The starting design was an 88-residue helical minibinder, modelled with its fourth helix lying against the target, a bacterial HIT domain-containing protein. All the structures and binding changes described here were computed, not measured in a lab.

Target sequence: MSDCVFCKIISGDIPSHKLYEDDVTLAFLDIHPVNAGHVLIVPKAHFENFAQTPKETVAALMDLSQRLAPAVLKAVGADAFNLSTNNGRAAGQLIAHTHFHLIPRFPTDGHKMWHGSDEHQDFAAVALKIKECVGRSA

Starting design: QPRSREELEEEARLYDEILDILYEMIYDGGDDEEAYERVLRLMEEAAAGSGPDMEELTQKYRDGSSDLEVVYWIIFMRYEAVRARLAQ

The predicted pose of the binder on its target:
């Protein structure tokens, strides 16, 4: 629980704009939001990323996300949202505490999504390598 | 003694600059000694009128015992509080 900012928010050592709290999860506003109503949804126990988070905790995070989304959209006047989790620095994870982003979206909000490329891929080779890795893990 | 509007405006200006530099240090790879020293000087200036909580945060920043993200979040919440008072 060292110097993790989310752990300090959970303990109350750092203030936040909390939206929901139970024994397992906490939801609060991101202070550098993509759009108004950008919510962070975190487990109270510290896990560094999605892959390390126990399945029952992941289920609790998804349940809370599902319940909060319509309320958040109504509050900010949005009818679309992204639900995402960033894992690893290359994917934009800067705080090593599992968190989901619930981000309201507006048609004119100016934020671009990444898109696919036209680069050639050996799809069969990639699929085979993934299946081999999944088989070893199972 | 209540702080004047000018004192609150100066405090908000200091926090705004601190947050801009910290953002670059944390998210944009701008973490160098010059940025570190600039933030420290600004925090010391802000602490001079803000009481023991800000002095303690400044000391933790000075000695490296708080992560930059922790400092950022605390300064942001202080900035928001000052802005709310200015909007009254």
């Amino acid at each position: 629980m060292s110097d993790c900012v989310f752990c300090k928010i959970i303990s109350g050592d750092i203030p936040s704009h909390k939206l929901y709290e139970d024994d397992v999860t906490l939801a609060f506003l991101d202070i550098h939001p993509v759009n108004a109503g950008h919510v962070l949804i975190v487990p109270k126990a510290h896990f560094e990323n999605f892959a390390q988070t126990p399945k029952e905790t992941v289920a609790a995070l998804m349940d809370l996300s599902q319940r909060l989304a319509p309320a958040v959209l109504k509050a900010v006047g949005a009818d679309a949202f992204n639900l995402s989790t960033n894992n690893g620095r290359a994917a934009g994870q800067l705080i090593a505490h599992t968190h989901f982003h619930l981000i309201p979206r507006f048609p004119t909000d100016g934020h671009k999504m990444w898109h696919g490329s036209d680069e050639h891929q050996d799809f069969a080779a990639v699929a085979l390598k993934i299946k081999e890795c999944v088989g070893r893990s199972a | 003694q209540p702080r004047s509007r000018e004192e609150l405006e100066e405090e908000a200006r200091l926090y705004d600059e601190i947050l801009d530099i910290l953002y670059e240090m944390i998210y944009d790879g701008g973490d160098d000694e010059e940025a570190y020293e600039r933030v420290l000087r600004l925090m010391e200036e802000a602490a001079a009128g803000s009481g023991p909580d800000m002095e303690e945060l400044t000391q933790k920043y000075r000695d490296g015992s708080s992560d930059l993200e922790v400092v950022y979040w605390i300064i942001f919440m202080r900035y928001e509080a000052v802005r709310a008072r200015l909007a009254q």

In the middle of that helix, the binder's Trp73 lay among the target's Val5, Phe6, Ile9, Ile14, Phe28 and Ile31, and hydrogen-bonded to the backbone of Pro15. Its neighbours covered the edges of this hydrophobic patch. From the first helix, the binder's Tyr23 and Tyr27 reached the target's His32 and Leu94.

Trial 1 made two replacements in the fourth helix, F76I and E80H, and predicted binding was weaker. Phe76 had rested against the target's Ile31, and Glu80 had hydrogen-bonded to its His17. The variant could not be placed reliably, so losing either the broad ring or the acidic partner for His17 may have been responsible.

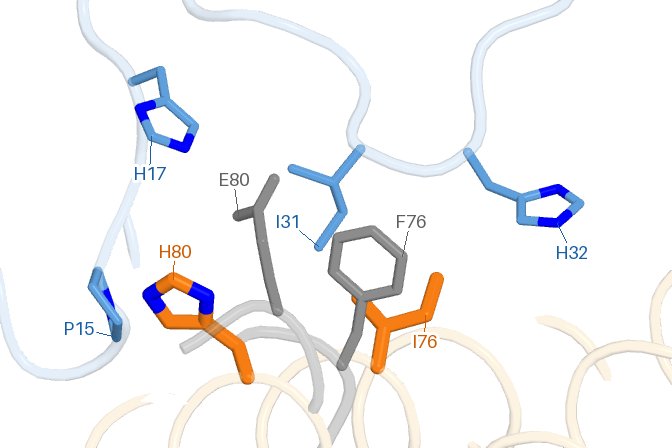
F76I and E80H near the target's Pro15, His17, Ile31 and His32, with old side chains in gray, new ones in orange and target residues in blue. Only one of the repeated predictions is pictured each time, with dashes for its possible hydrogen bonds; some don't hold up in repeat predictions, and the text doesn't count them.

Trial 2 paired Y27E in the first helix with V70K in the fourth, and was computed to be unfavorable. Tyr27 had covered the target's Leu94, while Val70 had fitted among its Asp3, Val5, Lys8 and Ile14. No dependable pose emerged. Both replacements brought charge to largely nonpolar contacts, and Lys70 might also have repelled the target's Lys8.

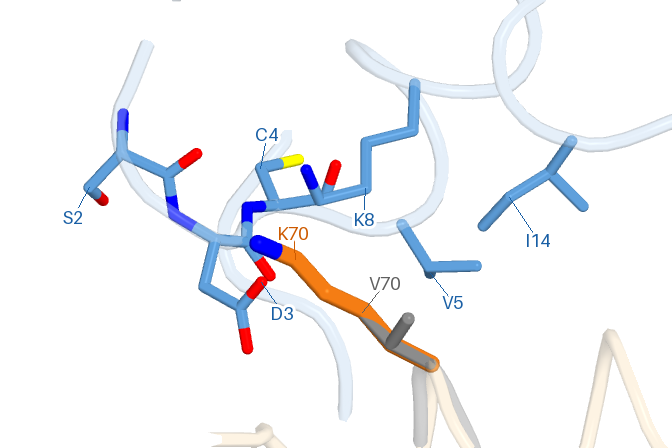
V70K, laid onto the earlier design's pose, beside the target's Ser2, Asp3, Cys4, Val5, Lys8 and Ile14.

With D67L and V70H, trial 3 gave weaker predicted binding. Asp67, in the loop before the fourth helix, had made a backbone hydrogen bond to the target's Asp3, although the two carried like charges. Leucine removed that repulsion, but histidine put a larger, polar ring in valine's place. With the binding mode uncertain, their effects could not be separated.

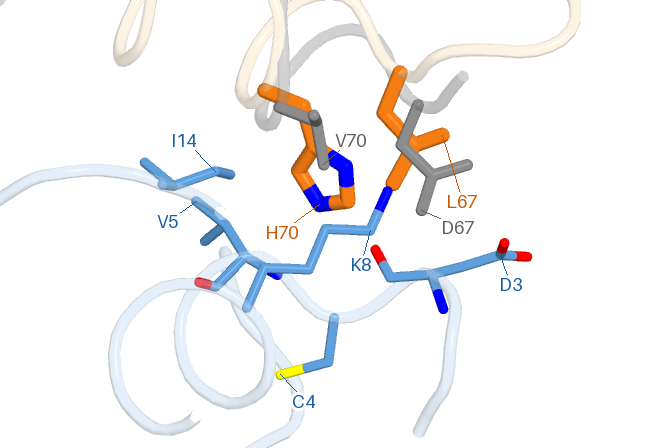
V70H and D67L with the target's Asp3, Cys4, Val5, Lys8 and Ile14.

Trial 4 combined Y27I and E69Q, and predicted binding was much stronger. Position 27 exchanged its contact with the target's Leu94 for a backbone hydrogen bond to Arg89. In the fourth helix, Glu69 had only grazed the target's Val5, Leu94 and Ile95, whereas Gln69 settled against Val5 and Ile95. A neutral amide is easier to bury than a carboxylate, which could explain the closer fit, though neither replacement was tested alone. Both entered the working design, the best so far and the basis for each comparison.

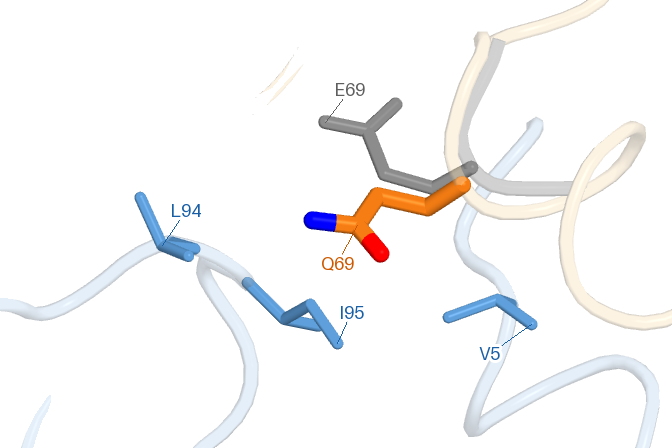
E69Q beside the target's Val5, Leu94 and Ile95.

In trial 5, I27M and Y72F made predicted binding much weaker. Ile27 had supplied the backbone bond to the target's Arg89, and Tyr72, in the fourth helix, had leaned on its Ile31. These were mild changes, a more flexible side chain and a missing hydroxyl, yet the variant found no reliable position. The earlier contacts did not explain so large an effect.

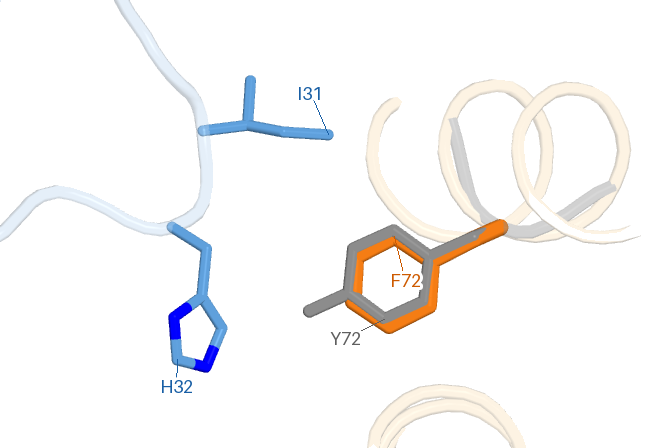
Y72F, laid onto the earlier design's pose, with the target's Ile31 and His32.

Trial 6 tried Y72F alongside I27D, and this was computed to be strongly unfavorable. An aspartate might have paired with the target's Arg89, but no trustworthy pose showed it doing so. The shared Y72F cast suspicion on the missing hydroxyl, although both trials had also removed Ile27.

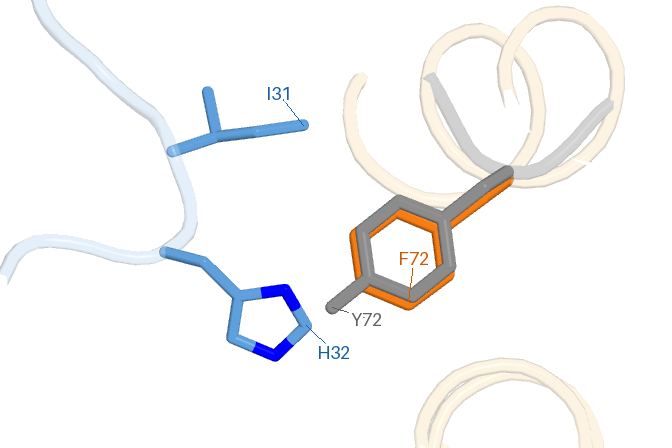
Y72F near the target's Ile31 and His32.

Trial 7 introduced D28E and G29Y, where the first helix ran into a loop, and predicted binding was essentially unchanged. Glu28 only brushed the target's Arg89, as Asp28 had. Tyr29 lay against that arginine, which glycine had scarcely reached. Aromatic rings often sit well on arginine, but the added contact brought no net benefit, and the working design stayed as it was.

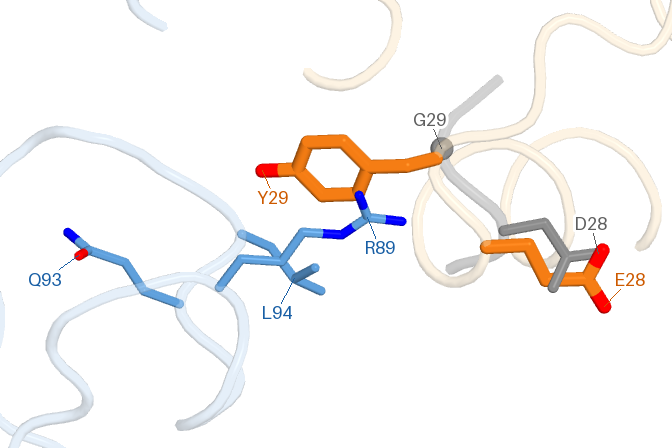
G29Y and D28E with the target's Arg89, Gln93 and Leu94.

For S66G and V70I in trial 8, predicted binding was weaker. Ser66, in the loop before the fourth helix, lost its faint contact with the target's Asp3 on becoming glycine. Ile70 kept valine's contacts with Asp3, Val5 and Lys8 and added Ile14, which valine did not reach in this working design. The loop may have become too flexible, or the extra carbon may have crowded the site.

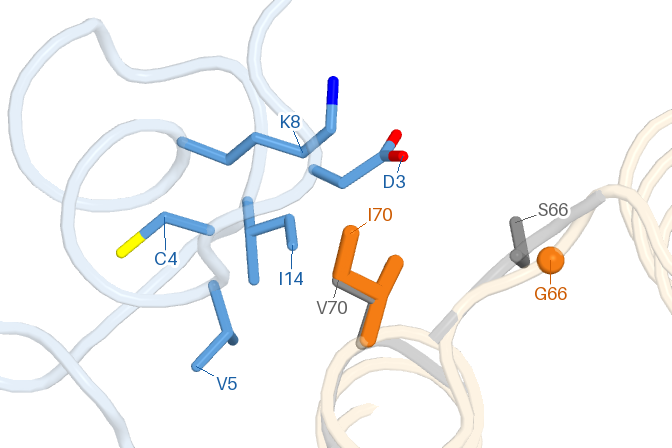
V70I and S66G beside the target's Asp3, Cys4, Val5, Lys8 and Ile14.

Trial 9 made the single replacement D67S, which was computed to be favorable. Ser67 kept the backbone hydrogen bond to the target's Asp3 and added another hydrogen bond to the same residue. The likely reason for the gain was that a small hydroxyl donor had replaced a repelling negative charge. Ser67 joined the working design.

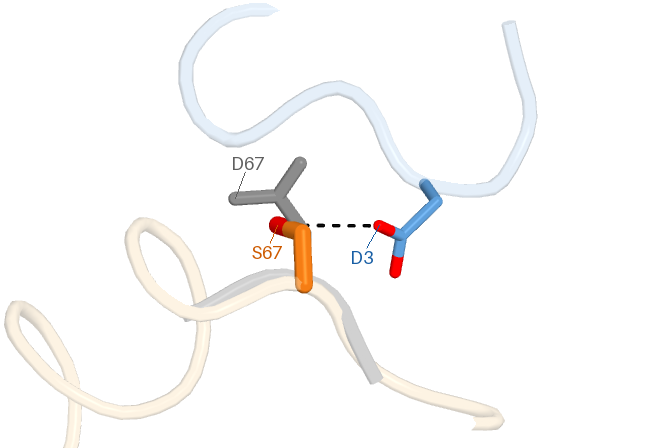
D67S next to the target's Asp3.

Trial 10 brought in Y23T and S67T, and predicted binding was weaker. Tyr23 had reached from the first helix to rest on the target's His32, which the short threonine could hardly touch. Thr67 preserved both hydrogen bonds to the target's Asp3 and added some packing. This pointed toward the lost ring as the cost, without clearing the extra methyl group at 67.

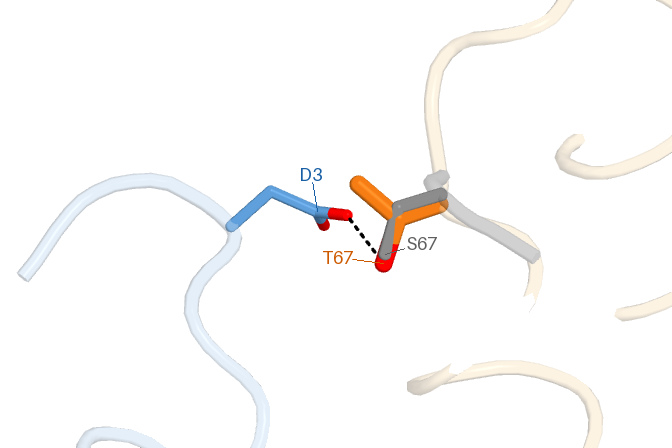
S67T next to the target's Asp3.

The replacements of trial 11, Q69W and W73I, were computed to be highly unfavorable. Gln69 had been touching the target's Ile95 and hydrogen-bonding to the backbone of Leu94, while Trp73 had filled the central hydrophobic patch. Isoleucine could neither span that surface nor donate the side-chain bond to the target's Pro15, and tryptophan may have been too bulky at 69. Either could explain why no convincing complex was obtained.

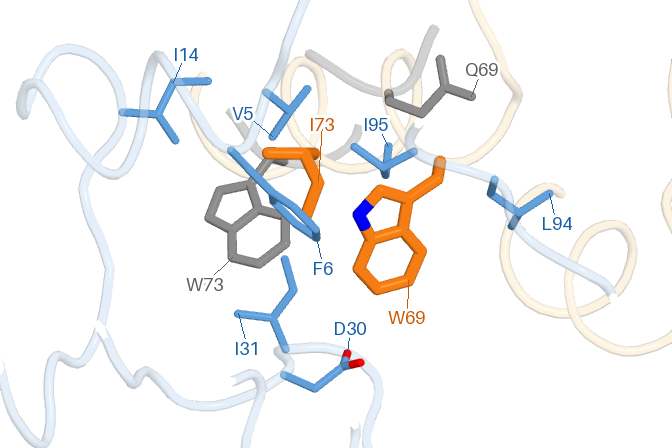
W73I and Q69W with the target's Val5, Phe6, Ile14, Asp30, Ile31, Leu94 and Ile95.

Trial 12 tested S65P alone, and predicted binding became weaker. This loop serine had only skimmed the target's Asp3, and proline made no consistent contact, but the effects spread. The binder's Ser67 traded one hydrogen bond to Asp3 for a bond to its backbone and some packing. Val70 lost touch with Asp3, and the binder's Ile26 left the target's Leu94. Proline's constrained backbone probably reshaped the loop and shifted the binder.

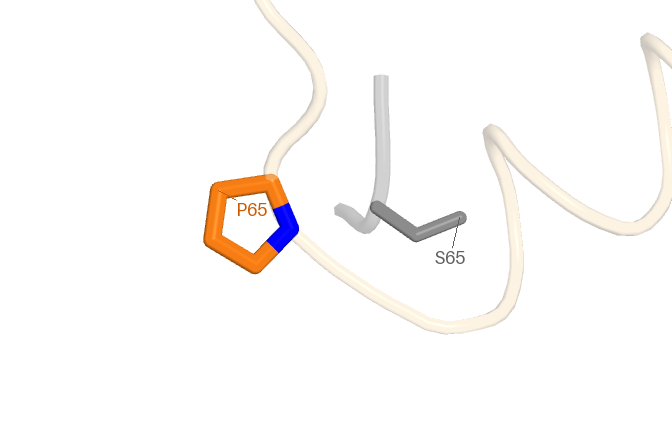
S65P, with the old binder laid onto the new pose and no target residue close enough to be drawn.

In trial 13, G29D and Y72H left predicted binding about the same. Asp29 formed a salt bridge with the target's Arg89, and His72 retained tyrosine's contact with Ile31, while the binder's Gln69 slipped away from the target's Ile95. Gains and losses may have cancelled, or the salt bridge may have been worth little in competition with water. Neither replacement was kept.

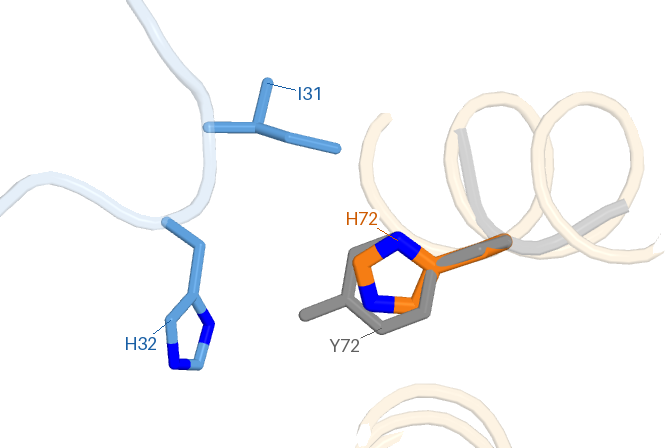
Y72H beside the target's Ile31 and His32.

Trial 14 shortened a fourth-helix side chain with I74V and was computed to be neutral. Valine touched the target's Ile14 just as isoleucine had, suggesting that the extra carbon contributed little. The working design retained Ile74.

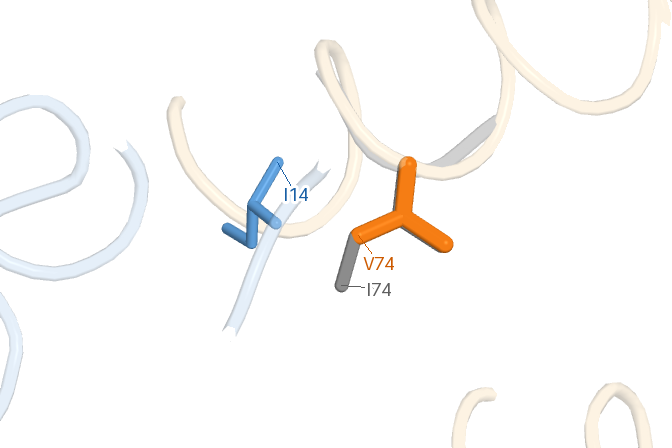
I74V against the target's Ile14.

Predicted binding for trial 15, with I74Y and F76Y, was weaker. The two tyrosines kept their predecessors' partners, the target's Ile14 and Ile31 respectively, so the contacts offered no clear explanation. Perhaps the added bulk or the polar hydroxyls suited those nonpolar surfaces poorly.

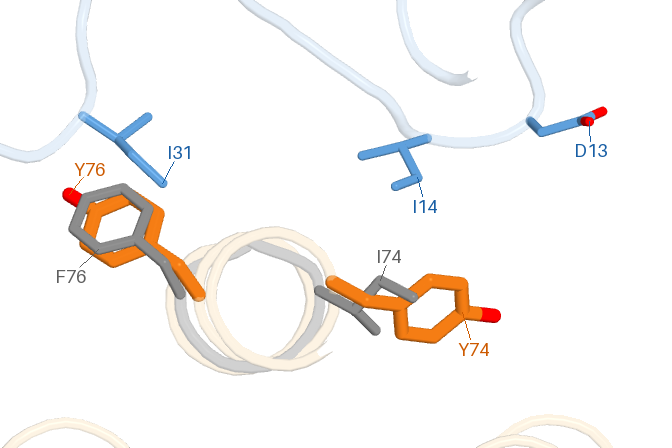
I74Y and F76Y with the target's Asp13, Ile14 and Ile31.

Trial 16 made Y72D and M77F, both in the fourth helix, and predicted binding was stronger. Where Tyr72 had leaned on the target's Ile31, Asp72 contacted His32 and hydrogen-bonded to it, a natural pairing of carboxylate and imidazole. Phe77 kept methionine's contacts with the target's Pro15 and His17 and added Ser16, its flat ring plausibly covering that loop more fully. Either or both could have produced the gain, and both were carried forward.

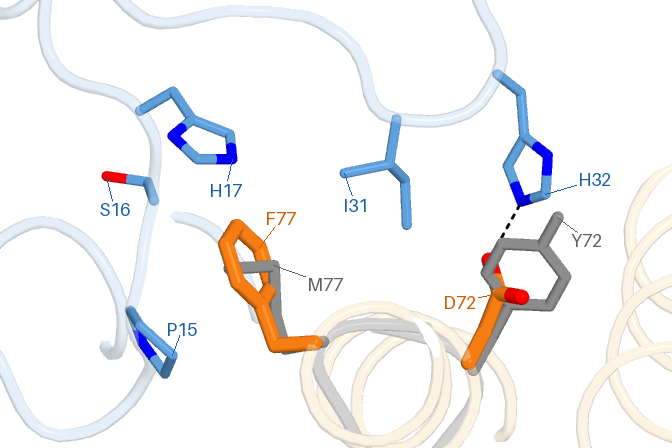
M77F and Y72D with the target's Pro15, Ser16, His17, Ile31 and His32.

That design was the best overall. It carried Y27I, D67S, E69Q, Y72D and M77F, its interface was modelled with confidence, and its predicted binding was much stronger than at the start.

Final design: QPRSREELEEEARLYDEILDILYEMIIDGGDDEEAYERVLRLMEEAAAGSGPDMEELTQKYRDGSSSLQVVDWIIFFRYEAVRARLAQ

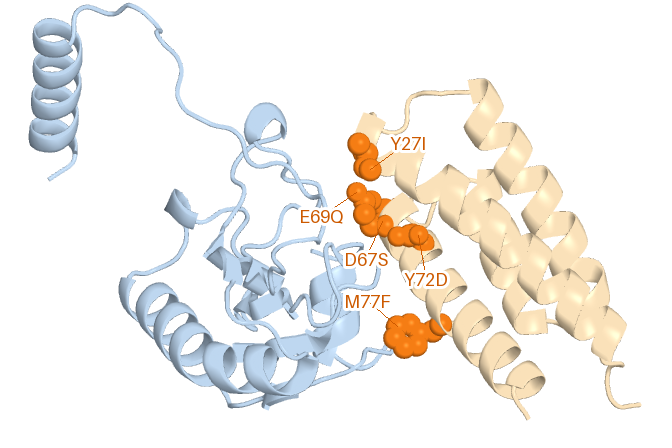
The whole final complex, with the target in pale blue, the binder in pale orange and side chains that differ from the start as orange spheres.

For this target, the predictions favored a helix with a hydrophobic centre and well-matched polar edges. The binder's Trp73 supplied a large ring for the central patch and a donor for the target's Pro15 backbone. Around it, the preferred pattern was a compact valine at 70, isoleucine or valine at 74, and phenylalanines at 76 and 77, over the target's Ile31 and its Pro15 to His17 loop.

At the edges, the predictions favored a small, neutral hydrogen-bond donor at 67 for the target's Asp3, a neutral amide at 69 for the Leu94 backbone, and acidic side chains at 72 and 80 for His32 and His17. From the first helix, Tyr23 and Ile26 covered the target's His32 and Leu94. Ile27 came with the large predicted gain, although it made no steady contact in the final model.

The clearest things to avoid, by these predictions, were a negative charge facing the target's Asp3 and a proline at binder position 65. Larger residues at 70, smaller ones at 23 or 73, phenylalanine at 72 and tyrosines at 74 and 76 were also suspect, though each was tried only alongside another replacement. Extra contacts with the target's Arg89 from position 29 brought no net predicted gain.